# Editing a nanobody against a bacterial SnoaL-like domain-containing protein

Target, a SnoaL-like domain-containing protein: MREKNLEYMLDWIAVQELVAEYGQAIDHGKDTGDWTRWERVFAPEVTSDYSRFMGVPPSTAPRAVLAQFGNKALECFTRVQHSTANTVRTEFTNPTHATVHAYAEVSHFFTMDGFPQEWTLVGRYTHEVVKTAAEGWRIQKVTLDPIHHRGNLLGLEFARGKRLGTP

Starting nanobody, numbered sequentially along the chain: QVQLQESGGGLVQAGGSLRLSCAASGTTSGIIFTGWYRQAPGKERELVAGIADDGKTYYADSVKSRFTISRDNAKNTVYLQMNSLKPEDTAVYYCAALVFGGFFRQYWGQGTQVTVSS

Structure prediction before any mutation:
């Protein structure tokens, strides 16, 4: 469809870096409390489609709200790691829009009574990405399709909002 | 559970004003963002304006300077003041609250029709 010239190659590289940054930036946010890297991965308004993951309809909100939402979802874990597989397929629909398909395994670590626990989500992301005039390529829509869960599924319930011993 | 009740819609002449209200009830302490969204016939639902729990406000470019969002915490009510209305603003307006605490959910009101005649 689109001619594979220098501009195409630069856009392709930028999109691959954006997808890698998505996972690294959220892990960084969990490690440090600084979510600004993850927030900047997104367009100013972003749609989250977690319908297959959370059983809720897609939602659209300012990117800063999504970062706050992510922070709360991960608060029960000691650490997380988003492992985005090299199986990343990028399809440009025009010079400023692309769809990205990426496999991911996301490890979530927590403790119970001093013993280490893990929940790992095996899933597929679909990102709709747009080239913005002000900031370059950004994720406008995130879709997560969970394939499998490994480990202690109490971690999944924490991500869904469950809290133990709630004051 | 959060229940949202919109009010304030109606028919208005171009250039006029309306004020929409979104009253929240139930377990409202988990609301992190309340937004007004609109859906015109044949179009996708779009975020128009919103307010986060820290008070920060957000506006779509198409309504910036004409619409103002505000919140009354004592009444658990979010308001959208819509001034200088245009026929293009005609849509069903929905209030939605993004909630963390029981389940990650966005709760929706039933919608209120706003019709701007030329």
């Amino acid at each position: 469809m689109r001619e594979k010239n220098l501009e195409y190659m630069l856009d392709w590289i930028a999109v691959q870096e954006l997808v890698a940054e998505y996972g690294q930036a959220i892990d960084h946010g969990k490690d440090t409390g600084d979510w600004t890297r993850w927030e900047r991965v997104f367009a100013p308004e972003v749609t989250s489609d977690y319908s297959r993951f959370m059983g809720v309809p897609p939602s659209t909100a300012p990117r800063a709200v999504l970062a706050q939402f992510g922070n709360k979802a991960l608060e029960c874990f000691t650490r997380v790691q988003h492992s985005t597989a090299n199986t990343v397929r990028t399809e440009f629909t025009n010079p400023t829009h692309a769809t990205v398909h990426a496999y991911a395994e996301v490890s979530h670590f927590f403790t119970m009574d001093g013993f280490p626990q893990e929940w790992t989500l095996v899933g597929r992301y679909t990102h709709e990405v747009v080239k913005t005039a002000a900031e370059g390529w950004r994720i406008q829509k995130v879709t997560l399709d969970p394939i499998h869960h490994r480990g202690n599924l109490l971690g999944l319930e924490f991500a869904r909002g469950k809290r133990l011993g709630t004051p | 559970q959060v229940q949202l009740q919109e009010s304030g819609g109606g028919l208005v002449q171009a250039g006029g004003s309306l004020r929409l209200s979104c009253a929240a009830s139930g377990t409202t302490s988990g609301i992190i963002f309340t937004g007004w969204y609109r859906q015109a016939p044949g179009k996708e639902r779009e975020l128009v304006a919103g307010i986060a729990d820290d008070g920060k406000t957000y506006y779509a470019d198409s309504v910036k300077s004409r619409f103002t969002i505000s919140r009354d915490n004592a009444k658990n009510t979010v308001y959208l003041q819509m001034n200088s209305l245009k026929p293009e603003d005609t849509a069903v307006y929905y209030c939605a609250a993004l909630v963390f605490g029981g389940f990650f959910r966005q709760y929706w009101g039933q919608g209120t029709q706003v019709t701007v005649s030329s």

All structures and binding outcomes here are computed predictions, with no affinity measurements behind them.

## Candidate 1: Y58→R

The nanobody's Y58, in CDR2, rests against target P62. With arginine there, the candidate is predicted to bind worse than its parent, the starting sequence, and the edit is dropped. No reliable binding geometry emerges, though a flexible, charged chain plausibly covers proline less well than a ring.

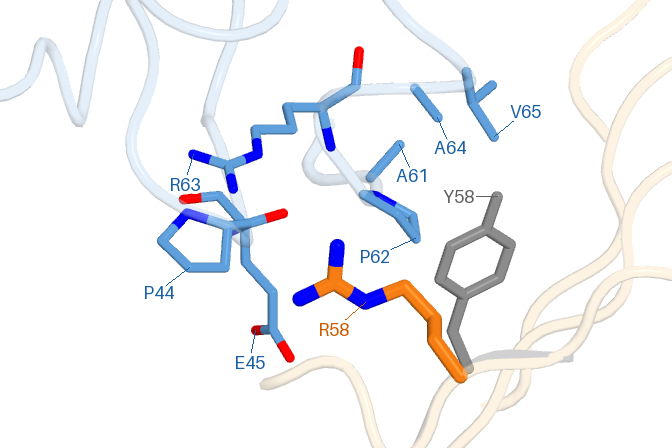
Y58→R laid onto the parent's pose near target E45, P62 and R63, with the old side chain gray, the new one orange and target residues blue. Throughout, dashed lines are the polar contacts of just the one model drawn; the text goes by what most predictions agree on, which may be fewer bonds.

## Candidate 2: F33→V/Q106→H

In CDR1, F33 covers target A61, P62 and V65, while Q106 in CDR3 meets target S59. Predicted binding is far worse, so the parent sequence stays. The pose is uncertain. Valine may be too short for that nonpolar patch, but the two edits cannot be separated.

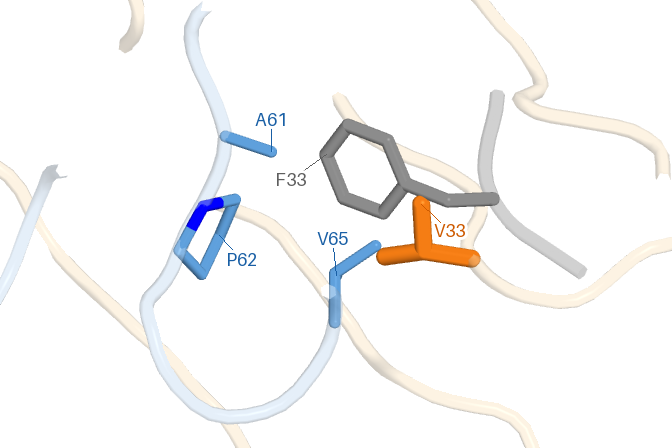
F33→V beside target A61, P62 and V65.

## Candidate 3: G102→L/F104→V

Both positions are in CDR3: G102 grazes target R160, and F104 leans on target F69. The pair is predicted to bind worse and is discarded. Without a dependable pose, the cause is unclear; leucine restricts a flexible backbone, and valine removes an aromatic contact.

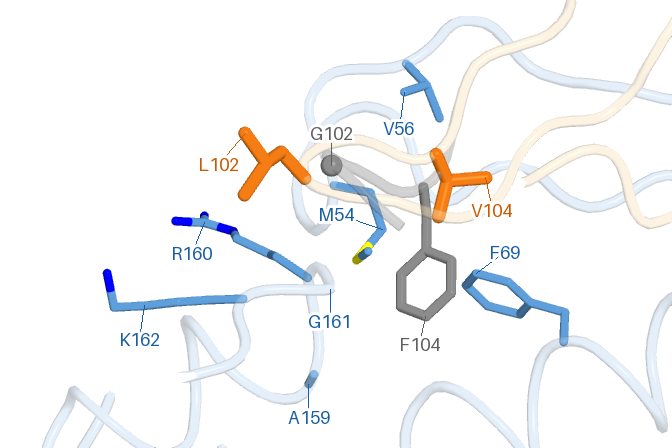
G102→L/F104→V near target V56, F69 and R160.

## Candidate 4: F33→L

This edit returns to CDR1's F33, which lies over target A61, P62 and V65. Leucine is predicted to bind worse, leaving the parent sequence in place. It keeps P62 and V65 but loses A61, suggesting that the patch prefers a broad ring to a smaller aliphatic group.

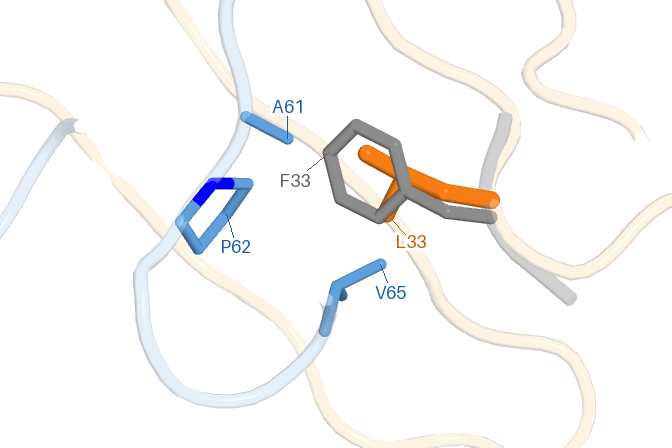
F33→L with target A61, P62 and V65.

## Candidate 5: F104→T

Threonine replaces the CDR3 ring that contacts target F69. Predicted binding is about the same, and the edit is not kept. T104 only brushes target V56, so the ring seems to contribute little in this parent.

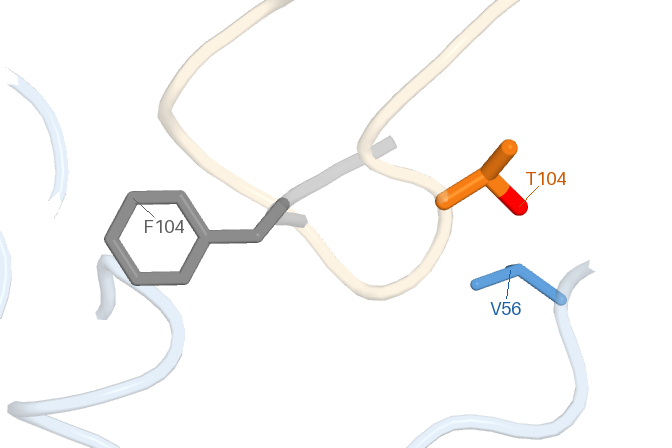
F104→T near target V56, with the old binder laid onto the new pose.

## Candidate 6: L98→F

L98, in CDR3, also touches target F69. With phenylalanine, the nanobody is predicted to bind better, and this becomes the parent sequence.

The pose shifts, placing F98 against target A61, P62 and V65. Binder I32 and A52 gain target Q68, and binder F104 gains V65. Meanwhile, binder F33 leaves target P62, framework L47 leaves target E45, and framework Y37 loses its hydrogen bond to the target's T60 backbone. Broader nonpolar packing probably outweighs these losses.

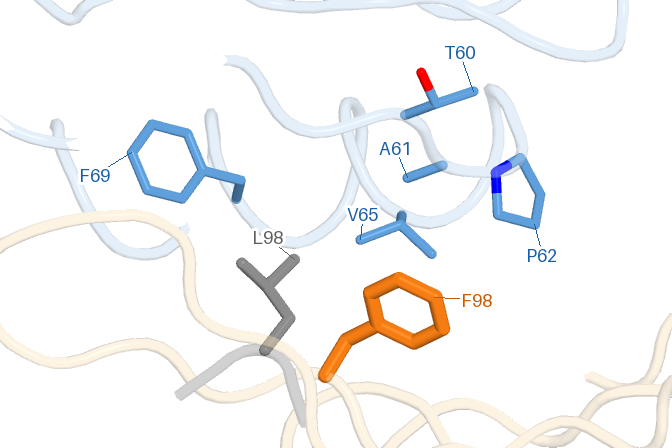
L98→F among target A61, P62, V65 and F69.

## Candidate 7: Y58→Q/F98→M

Binder Y58 now touches target A64, and F98 covers target A61, P62 and V65. Replacing both gives a candidate predicted to bind far worse, so both rings stay.

Q58 meets P62, while M98 holds only A61 and V65. Binder D53 trades a salt bridge with target K72 for a hydrogen bond to Q68, and binder Q106 loses its hydrogen bond to target S59. Lost aromatic surface may be responsible, but neither edit is isolated.

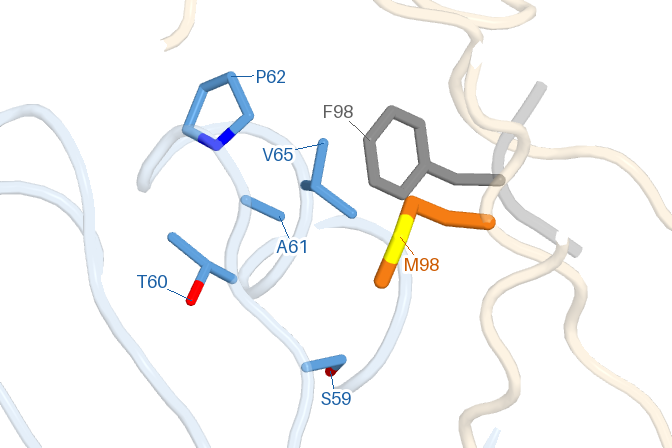
F98→M beside target A61, P62 and V65.

## Candidate 8: I32→M

In CDR1, I32 sits against Q68, F69 and K72 on a target helix. Methionine is predicted to bind better and is carried forward.

M32 keeps Q68 and F69 but releases K72. Three earlier interactions return: binder F33 with target P62, Y37 with the T60 backbone, and L47 with E45. The D53 salt bridge to target K72 disappears, as do binder A52's packing with Q68 and F98's with P62. An unbranched, flexible side chain may let the framework settle back onto the target.

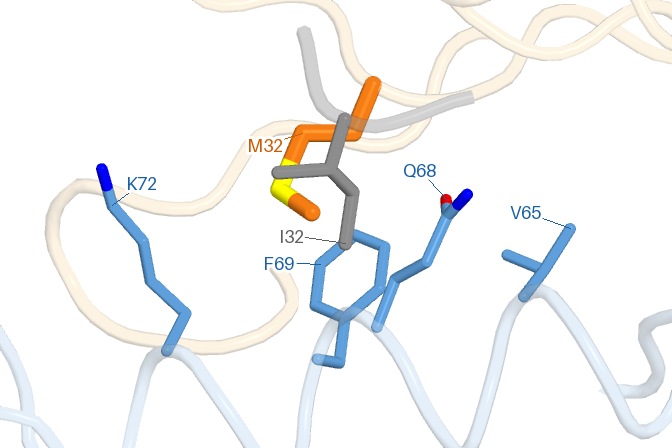
I32→M beside target V65, Q68, F69 and K72.

## Candidate 9: D54→E

CDR2's D54 makes only glancing contact with target Q68. Glutamate leaves predicted binding essentially unchanged, and the parent sequence is retained. The longer chain does hydrogen-bond to Q68, but such a bond may gain little over bonding to water.

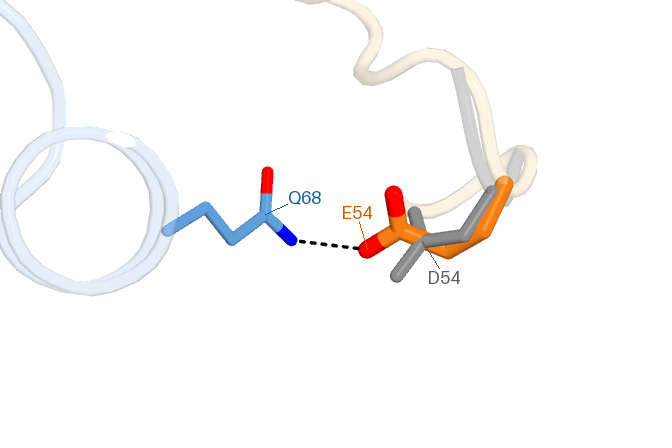
D54→E next to target Q68.

## Candidate 10: A52→S/F103→W

A52 in CDR2 skims target Q68, and F103 in CDR3 now contacts target Y50 and A73. Together, the edits are predicted to bind better, and both enter the parent sequence.

S52 still only skims Q68. W103 hydrogen-bonds to target S48 and nestles among S48, Y50, M54, L66, F69 and G70, while binder F104 gains target A61. Tryptophan's large ring and NH donor suit a mostly nonpolar pocket containing a hydroxyl. That is a plausible source of the gain, although neither edit is tested alone.

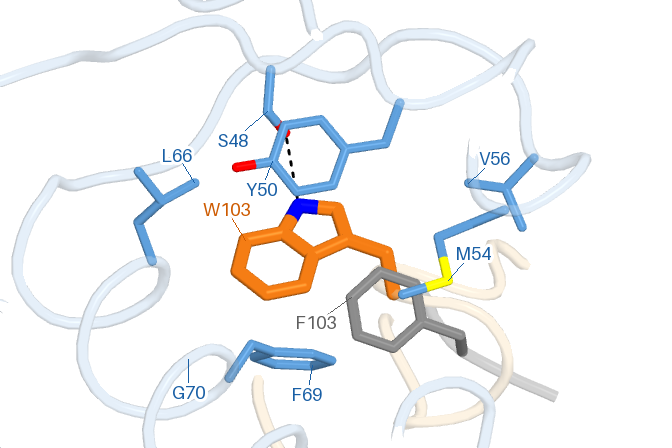
F103→W among target S48, Y50, M54, L66, F69 and G70.

## Candidate 11: V99→A

V99, in CDR3, lies at the fringe of target F69. Alanine makes no appreciable difference to predicted binding, so valine stays. A99 touches F69 just as lightly, suggesting that this side chain carries little of the interface.

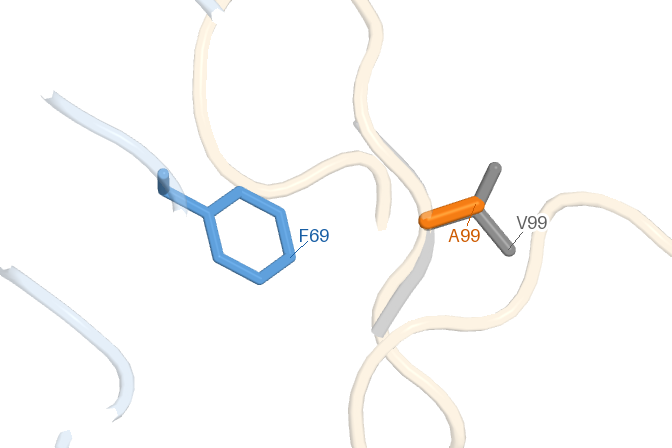
V99→A near target F69.

## Candidate 12: G101→E

G101, in CDR3, lightly contacts target V56 and R160. With glutamate, the candidate is predicted to bind far worse and is set aside.

E101 finds no lasting partner, despite the nearby arginine. Binder W103 loses target L66 and S48, including the hydrogen bond, and moves toward F53, V56 and A159. Glycine may permit the loop shape that seats the tryptophan.

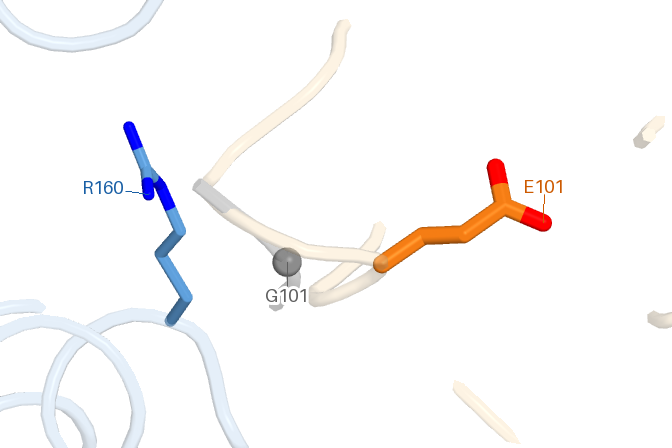
G101→E near target R160.

## Candidate 13: W103→F/F104→E

Binder W103 fills the pocket by target S48, and F104 now spans target S59, A61, V65, L66 and F69. The double edit is predicted to bind worse, and the parent sequence stands.

F103 retains only M54, and E104 has no stable contact. Binder R105 gains target V56, but binder F100 loses R160. A smaller ring in the pocket and a charge by a nonpolar surface could each contribute.

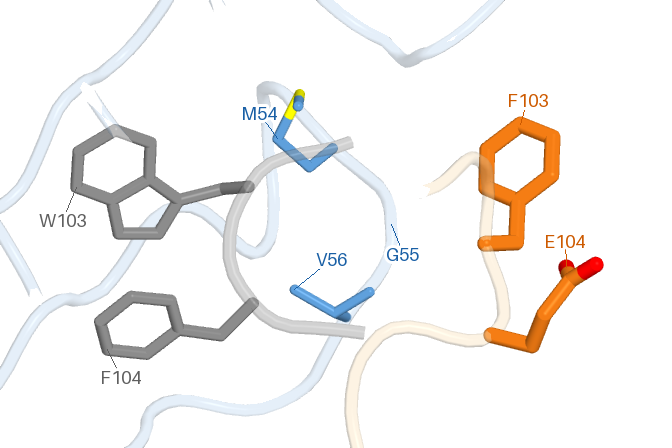
W103→F/F104→E near target M54, G55 and V56, with the old binder laid onto the new pose.

## Candidate 14: F33→I/G101→S

Binder F33 contacts target P62 and V65, while G101 brushes target V56 and R160. Predicted binding comes out far worse, and neither edit is kept.

The pose shifts: I33 meets A64 and V65, and S101 makes no persistent contact. Binder M32 and D53 engage target K72, and F98 gains V65, but framework Y37 loses target T60 and L47 loses E45 and A61. Both positions have already resisted edits, so either could be responsible.

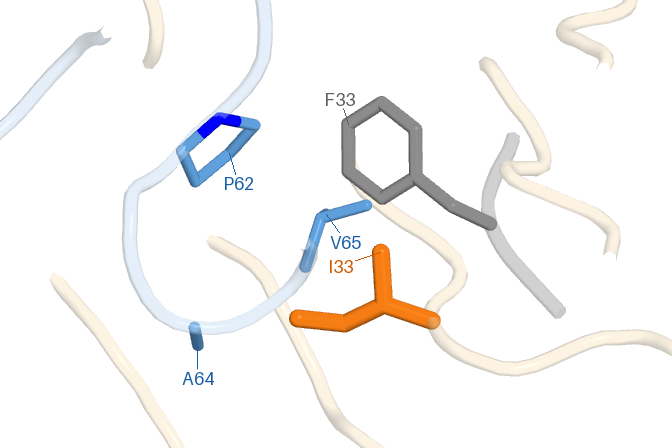
F33→I beside target P62, A64 and V65.

## Candidate 15: F33→W

Here tryptophan replaces the CDR1 ring over target P62 and V65. It is predicted to bind about equally well, so phenylalanine remains. W33 touches the same residues, which suggests that an aromatic face matters here and extra size adds little.

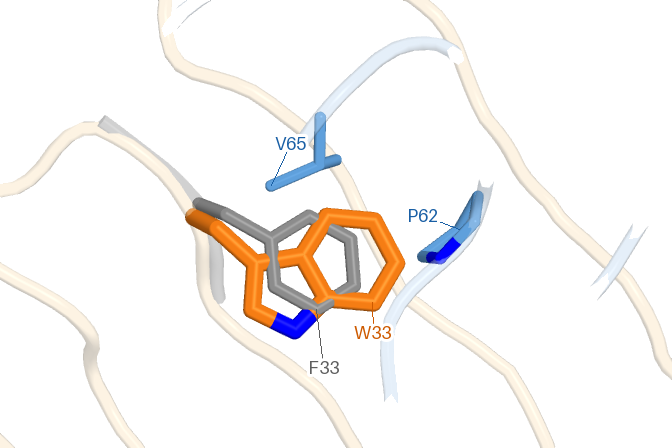
F33→W against target P62 and V65.

## Candidate 16: M32→V

CDR1's M32 rests on target Q68 and F69. Valine is predicted to bind far worse, and methionine stays.

V32 touches Q68, F69 and K72, as isoleucine did. The D53 salt bridge to target K72 returns, and binder F33 and S52 gain target A64 and Q68, respectively. However, framework Y37 loses its T60 hydrogen bond, and L47 loses target E45 and A61. Branching near the backbone may favor a pose that weakens the framework's hold.

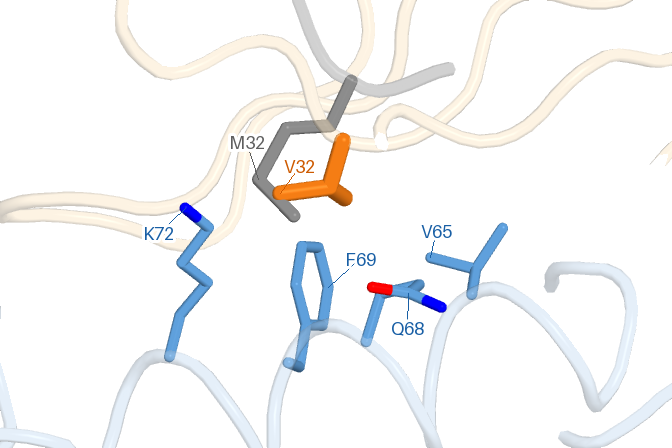
M32→V beside target V65, Q68, F69 and K72.

## The resulting design

The best design is candidate 10, carrying I32→M/A52→S/L98→F/F103→W. It is predicted to bind far better than the starting nanobody, with a confidently modelled interface.

Final sequence: QVQLQESGGGLVQAGGSLRLSCAASGTTSGIMFTGWYRQAPGKERELVAGISDDGKTYYADSVKSRFTISRDNAKNTVYLQMNSLKPEDTAVYYCAAFVFGGWFRQYWGQGTQVTVSS

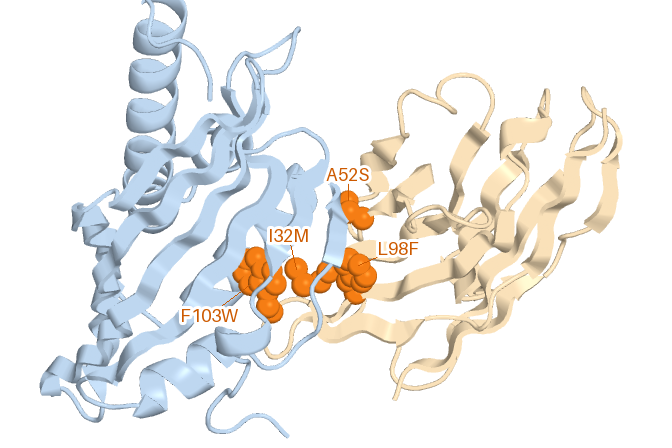
The final complex, with the target pale blue, the binder pale orange and the side chains that differ from the start as orange spheres.

## What this target wants from a binder

The predictions favor an aromatic CDR3 gathered around target F69. Binder F98 and F104 bridge that residue and the strand bearing S59 and A61, while F100 reaches toward K72, A73 and R160. Binder W103 supplies bulk and a hydrogen bond in the pocket by target S48. Glycine is favored at binder position 101, and the G102 backbone bonds to that of target R160.

Outside CDR3, they favor unbranched methionine at binder position 32, against target Q68 and F69, and an aromatic ring at 33, over P62 and V65. Binder Y58 and framework L47 meet target E45 and P62, and framework Y37 bonds to the target's T60 backbone.

The predictions argue against aliphatic replacements at 33, branched residues at 32, arginine at 58 and glutamate at 101. Stripping rings from CDR3 also fares poorly in paired edits, although F104 alone is dispensable in the starting sequence. Added polar contacts are no guarantee: the hydrogen bond from E54 to target Q68 brings no predicted gain, and the salt bridge to target K72 does not make up for a loosened framework.